A helical minibinder for a bacterial winged helix protein

An arginine on the target, a bacterial winged helix DNA-binding domain-containing protein, offers a binder both a positive charge and a long stem to pack against. Around it lies a largely helical, nonpolar surface with charged edges. The 73-residue binder meets this surface through its first and third helices.

Target: MARELEQTARELQRLDQLLQHRARLGICVLLAGVDRMSFSRLKELLRLTDGNLGAQLRKLEDAGYLSVHKAFIERRPVSWYALTEQGTHALGVHLAGMEMLVKSVERGARGGDG

Starting binder: SSPIIAALFRILRRLERRLRGSRRREIKRLRRELREALKAAEEDDDDDKFETIVEAVKVLMDLLQLLLEEDDQ

Predicted starting complex, target first:
Amino acid sequence: MARELEQTARELQRLDQLLQHRARLGICVLLAGVDRMSFSRLKELLRLTDGNLGAQLRKLEDAGYLSVHKAFIERRPVSWYALTEQGTHALGVHLAGMEMLVKSVERGARGGDG
Amino acid sequence: SSPIIAALFRILRRLERRLRGSRRREIKRLRRELREALKAAEEDDDDDKFETIVEAVKVLMDLLQLLLEEDDQ
Repeated sequence: MARELEQTARELQRLDQLLQHRARLGICVLLAGVDRMSFSRLKELLRLTDGNLGAQLRKLEDAGYLSVHKAFIERRPVSWYALTEQGTHALGVHLAGMEMLVKSVERGARGGDG
Repeated sequence: SSPIIAALFRILRRLERRLRGSRRREIKRLRRELREALKAAEEDDDDDKFETIVEAVKVLMDLLQLLLEEDDQ
């Protein structure tokens, strides 16, 4: 058990650290489910401030995980966000890595947890 | 989309098997709610799935962070 948890922590540190952030992972998972999503919708769903959401989106954009398209709806500026191919791939790899880590801990705990 | 959501379900299911007590019950409820919300969204265009997805991500990250903090401390 302790040895498996120690190995799990090392493997977690090898994961994409950009996605080891609750808000950034949430942004990417939401965007994977749609073609695009507006800043306002992401803010509502994640319950973040404008500043915090903007900072997280910028980090993902700078890494090439998101694209932004600025448009107007009823004369109001709207920023639309979508995962790039790079972002979609990185998200899939990250979730697969998380699944493998959880699976590793599950094997280490077999039969011993009463 | 579907591959990402499938991965999320697999991770949550494995966490459920590892956990006990209230944490296990929380994951079990969350998996049921997410499954129901996704099924409803297939029939209607329903926004409830997004709120459930956000909760699932939050719970997943909290539990994994707990495991990491136990090793790093």

All structures and outcomes here are computed, not measured, with each design judged at its predicted interface. Each step modifies the current lead, initially the starting binder, and is compared with it. Edited residues belong to the binder, and the residues they contact belong to the target.

Step 1. I11→L and R14→I alter helix 1, where I11 rests on L95 and E99, and R14 forms salt bridges with E99 and E106. The variant ranks worse. L11 trades L95 for M98, while I14 packs against V102 and K103 but cannot pair with either glutamate. The lost bridges probably matter, though both edits may contribute.

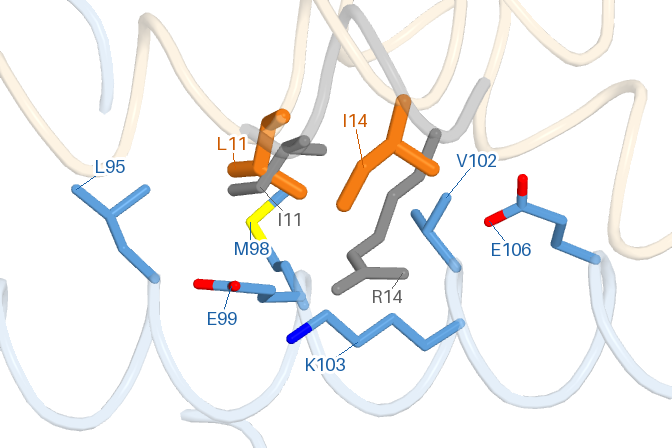
R14→I and I11→L near target L95, M98, E99 and E106, with old side chains gray, new ones orange and target residues blue. These views use one predicted model apiece and draw its polar contacts as dashes; some don't hold up in repeat predictions, and the text doesn't count them.

Step 2. I4→P replaces a residue touching A32, L91 and L95, and L60→F replaces one touching M98. The calculation strongly disfavors the pair and finds no reliable binding arrangement. Proline may unsettle the start of helix 1, or phenylalanine may crowd the interface.

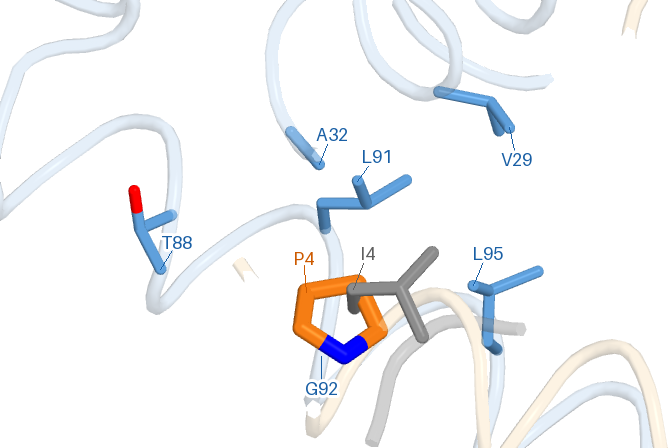
I4→P near target A32, L91 and L95.

Step 3. L15→A shortens a side chain lying against V102, and E70→N changes one with no lasting contact. A weaker binder is expected. A15 only grazes V102 and N70 remains unengaged, so lost nonpolar packing is the likelier cause, despite small gains elsewhere.

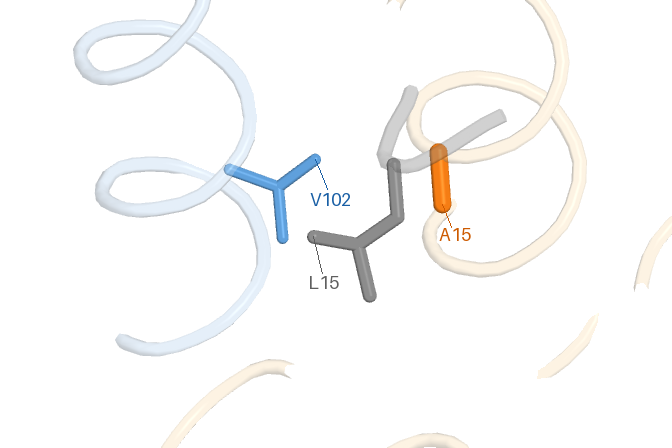
L15→A beside target V102.

Step 4. A7→Y enlarges a residue facing L95, while R20→N changes a loop residue without a steady partner. This design ranks worse. Y7 keeps L95 and adds A96, and N20 finds no partner, so the contacts leave the decline unexplained.

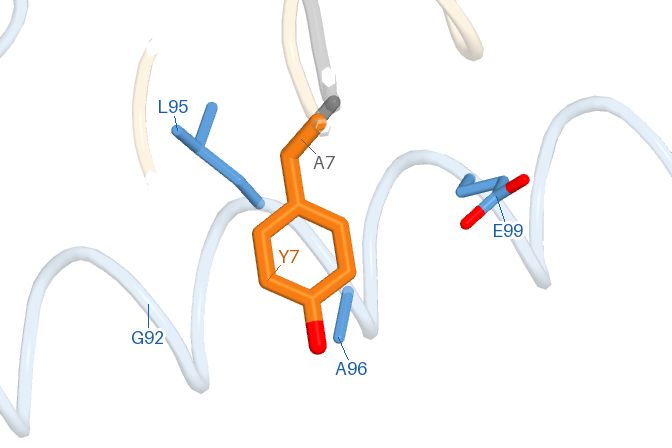
A7→Y near target L95 and A96.

Step 5. L68→K and D71→A alter the end of helix 3, where L68 covers A9 and L12, and D71 touches L5. The ranking is essentially unchanged, and the current lead stays. K68 merely brushes Q20, and A71 brushes L5, suggesting that the original contacts here contribute little.

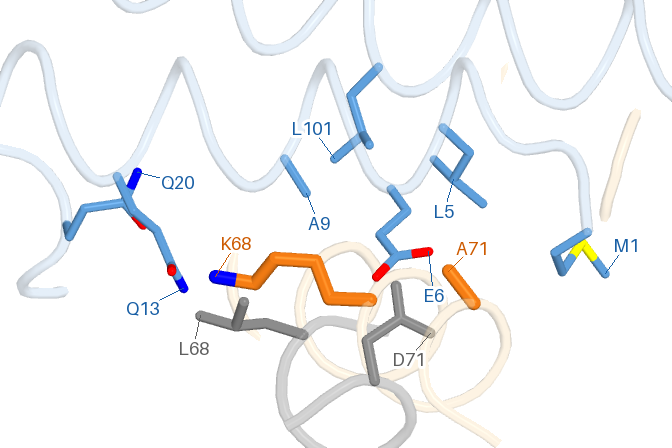
L68→K and D71→A near target L5, A9 and Q20.

Step 6. I53→F puts a ring in place of a residue touching V29, and D71→I changes the contact with L5. The result ranks far worse, with no dependable placement on the target. The ring may be too bulky beside V29, but its effect is not separated from that of I71.

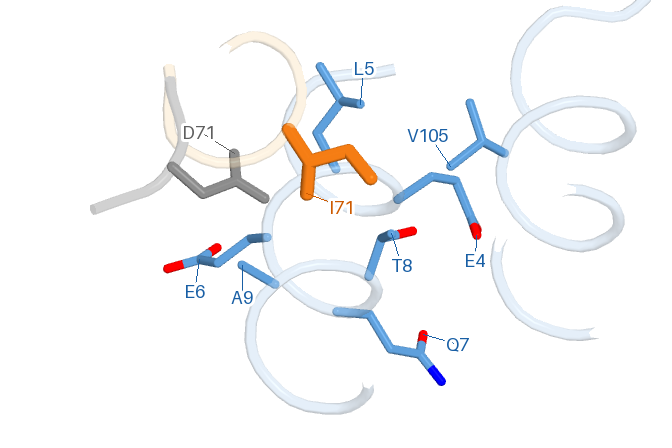
D71→I, overlaid on the earlier design's pose, near target L5, T8 and A9.

Step 7. M61→T shortens a residue spanning Q20, H21, R22 and L25, and L68→K again replaces the leucine on A9 and L12. The calculation disfavors this combination. T61 retains only R22, while K68 touches L12 and hydrogen-bonds to Q20. Since K68 was tolerated in step 5, threonine may be a poor substitute at 61.

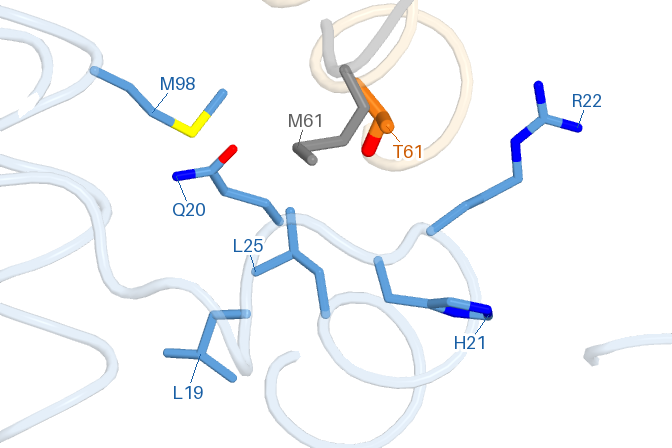
M61→T near target Q20, H21, R22 and L25.

Step 8. V54→A and V57→E change two valines in helix 3, the first against L30, L45 and L46, the second against L25 and V29. The variant is expected to be a much weaker binder, and its position becomes uncertain. Removing packing while pressing a charge into a nonpolar patch plausibly explains both.

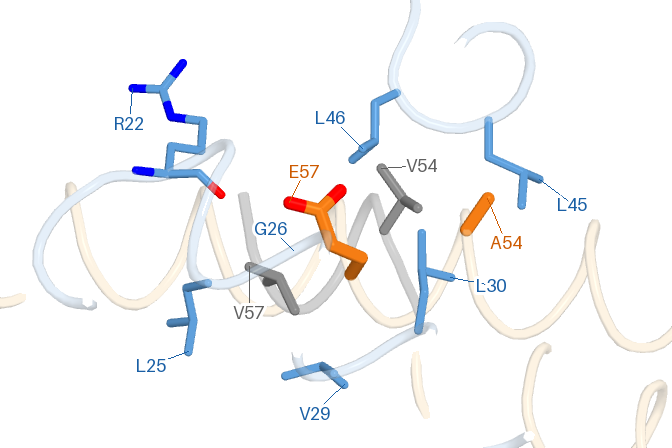
V57→E and V54→A, overlaid on the earlier design's pose, near target L25, V29, L30 and L46.

Step 9. V57→A trims the valine on L25 and V29, and D72→T changes a residue with no steady contact. The pair ranks far worse. A57 keeps L25 but loses V29, binder V54 loses L45, and binder D47 approaches the like-charged E44. With T72 still unengaged, the likely lesson is that valine fills a space alanine cannot.

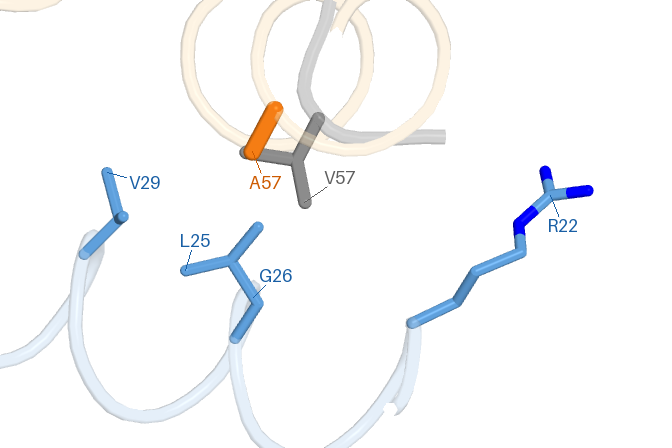
V57→A near target L25 and V29.

Step 10. I4→W enlarges the residue on A32, L91 and L95, while R17→H replaces the salt-bridge partner of E106. Predicted binding weakens. W4 gains V29 but gives up L95, and H17 makes no lasting contact. Either the shifted packing or the missing charge pair could be responsible.

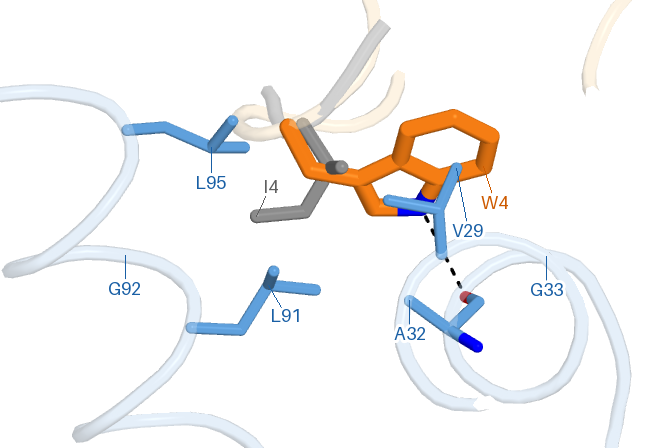
I4→W near target V29, A32, L91 and L95.

Step 11. R10→N and R18→W replace two arginines, one bridged to E99 and the other lying along V105 and A109. The design is disfavored. N10 scarcely reaches E99, W18 exchanges A109 for E106, and binder I4 loses L95. A short, neutral side chain at 10 probably forfeits useful electrostatic attraction.

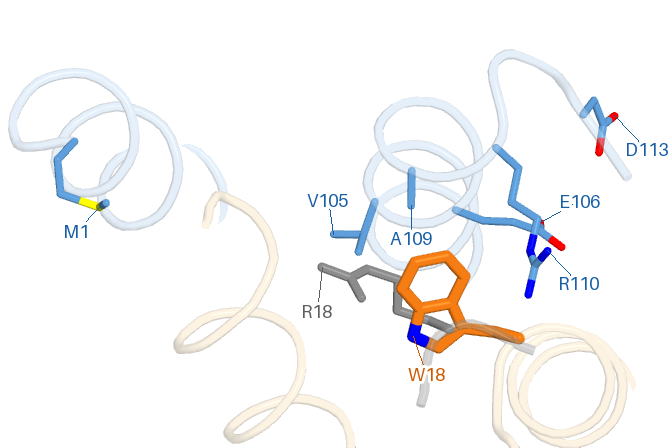
R18→W near target V105, E106 and A109.

Step 12. R17→Y changes the arginine paired with E106, and L68→W changes the leucine on A9 and L12. The variant ranks worse. Y17 hardly meets E106, while W68 lies on T8 and L12. As in step 10, the decline accompanies loss of this salt bridge, suggesting that the charge is useful.

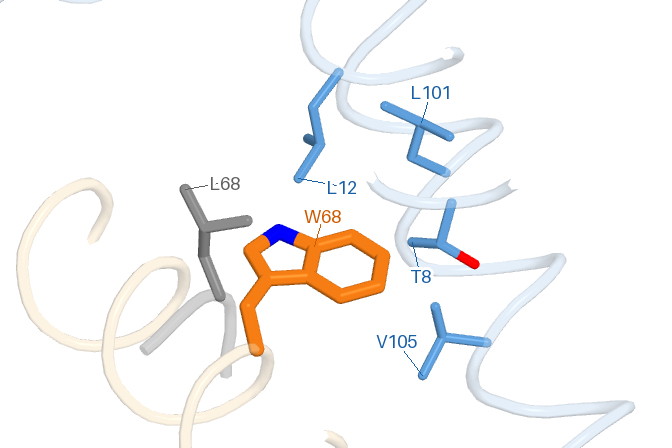
L68→W near target T8 and L12, with the old binder overlaid on the new pose.

Step 13. F50→Y, V57→H, D62→Y and E70→R arrive together. F50 sits among L30, V34, M37 and L45, V57 touches L25 and V29, D62 pairs with R22, and E70 has no steady partner. The set is heavily disfavored, and no convincing complex emerges. Polar groups in nonpolar sites and a lost salt bridge are all plausible causes.

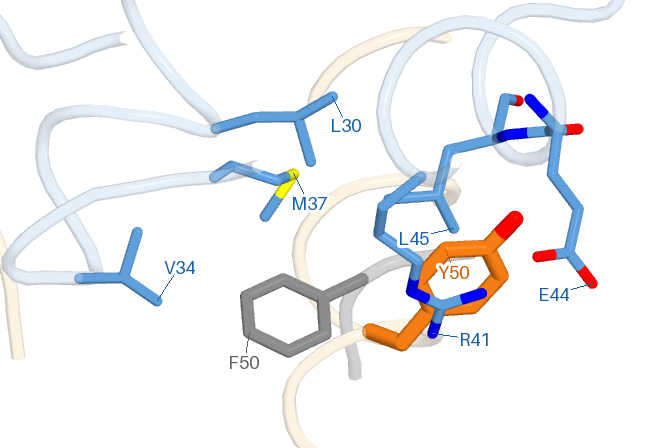
F50→Y, overlaid on the earlier design's pose, near target L30, V34, M37 and L45.

Step 14. A7→P changes the alanine against L95, and R20→E reverses a loop charge that has no regular contact. A much weaker binder is predicted. P7 leaves L95 and only skims E99, while E20 stays unengaged. Proline lacks the backbone hydrogen-bond donor a helix needs and may distort helix 1.

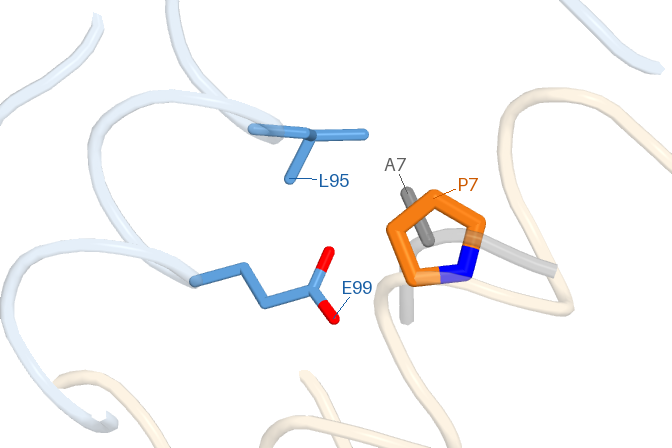
A7→P near target L95 and E99.

Step 15. I53→L reshapes the residue on V29, and K58→Y replaces a lysine lying against R22. The pair ranks better and becomes the current lead. L53 keeps V29, while Y58 packs against R22 and L46 and hydrogen-bonds to the L46 backbone. These additions, with the removal of a positive charge beside arginine, make tyrosine the likelier contributor, although it is not tested alone.

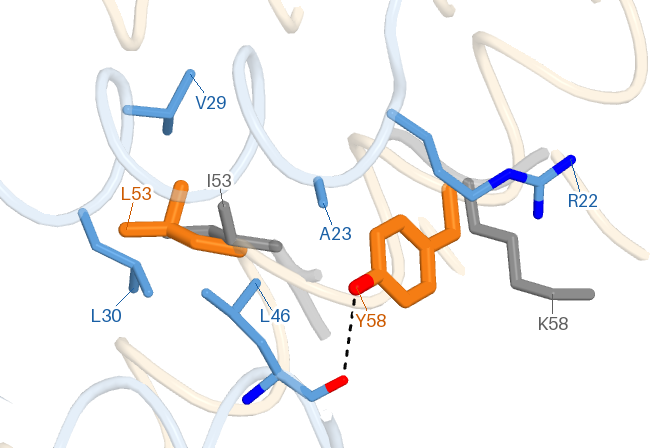
K58→Y and I53→L near target R22, V29 and L46.

Step 16. I4→L changes a residue now touching L91 and L95, and L15→D replaces the leucine on V102. The variant ranks far worse and cannot be placed with confidence. A carboxylate against valine seems the harsher change, in keeping with the nonpolar preference suggested by step 3.

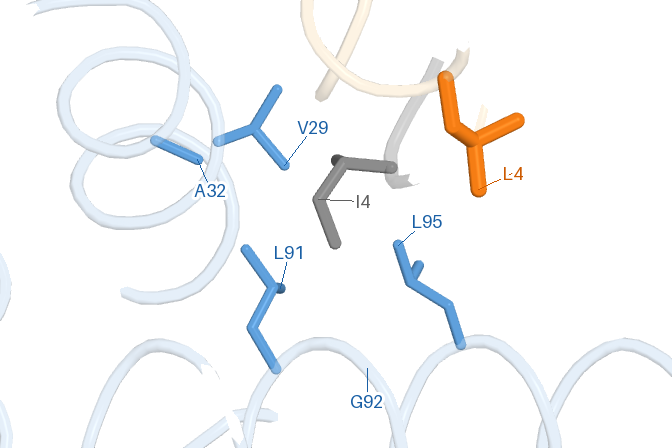
I4→L, overlaid on the earlier design's pose, near target L91 and L95.

Step 17. L15→M alters the contact with V102, while M61→S shrinks the residue spanning Q20, H21, R22 and L25. The calculation favors this design, and both edits carry forward. M15 keeps V102, and S61 touches only R22. Elsewhere, binder D45 gains a salt bridge with R41 and binder I4 reaches V29, though binder L68 loses L12. Unbranched serine may let the helix settle in a way threonine did not, but the contacts do not establish this.

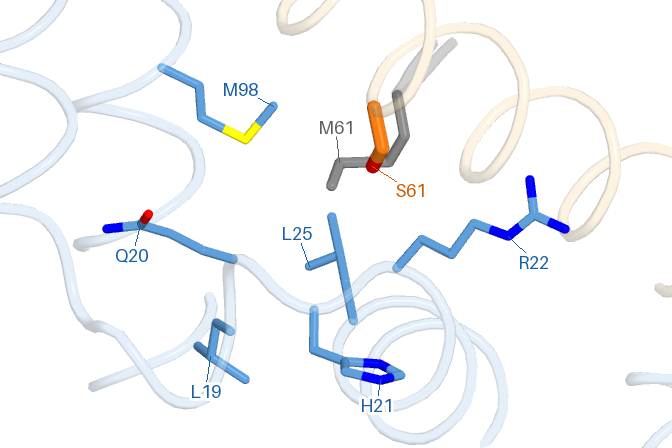
M61→S near target Q20, H21, R22 and L25.

Step 18. R18→Y and L64→M change residues touching V105 and M98, respectively, while A37→T and D71→A change residues now without steady contacts. The variant is expected to be a stronger binder and becomes the current lead. Y18 covers V105 and A109, M64 spans M98 and V102, A71 meets T8, and binder L68 regains L12. T37 makes no lasting contact. Broader packing probably helps, but no single edit can be credited.

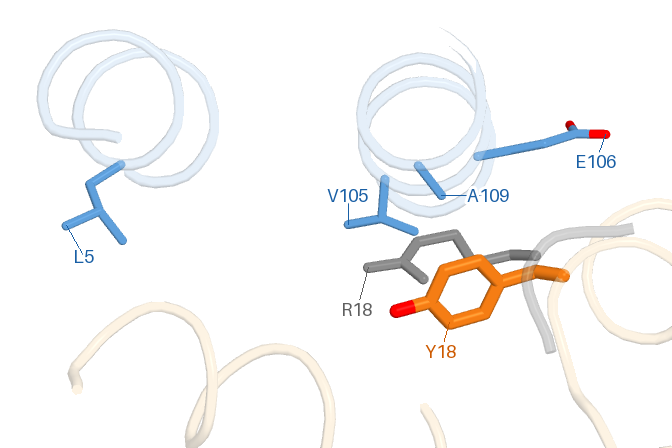
R18→Y near target V105 and A109.

The design from step 18 is the best overall. It combines the edits of steps 15, 17 and 18, ranks far better than the start, and has a confidently predicted interface, in which binder S61 also hydrogen-bonds to the backbone of target Q20.

Final binder: SSPIIAALFRILRRMERYLRGSRRREIKRLRRELRETLKAAEEDDDDDKFETLVEAVYVLSDLMQLLLEEADQ

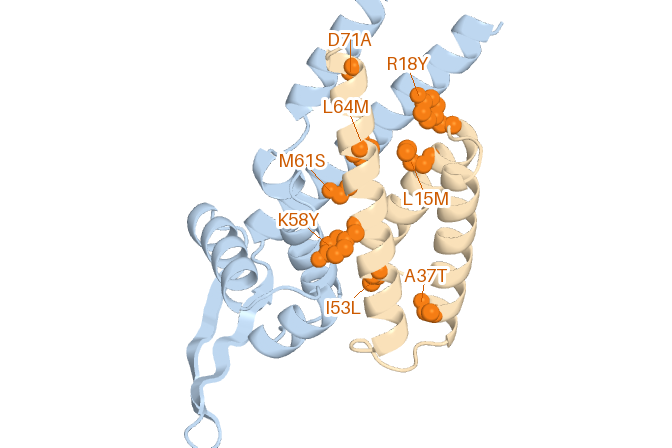
The final complex, with the target pale blue, the binder pale orange and side chains that differ from the start as orange spheres.

The predictions favor a binder with two nonpolar faces bordered by complementary charges. On helix 3, F50, V54 and V57 cover the target patch formed by L25, V29, L30, V34, M37, L45 and L46, with valine apparently well sized for 57. Target R22 is best served by tyrosine at 58, serine at 61 and aspartate at 62, and target R41 by aspartates at 45 and 47. On helix 1, I4, A7 and I11 cover target L91 or L95, while arginines at 10, 14 and 17 pair with target E99 and E106. Methionines at 15 and 64 and tyrosine at 18 suit the target stretch from M98 to A109.

Because edits come in groups, individual preferences remain inferences. The calculations argue against proline in helix 1, charges facing nonpolar patches, smaller side chains at 15 or 57, and loss of the arginine salt bridges. Extra bulk is no general remedy, as the variants with rings at 4, 7, 53, 60 or 68 all rank worse.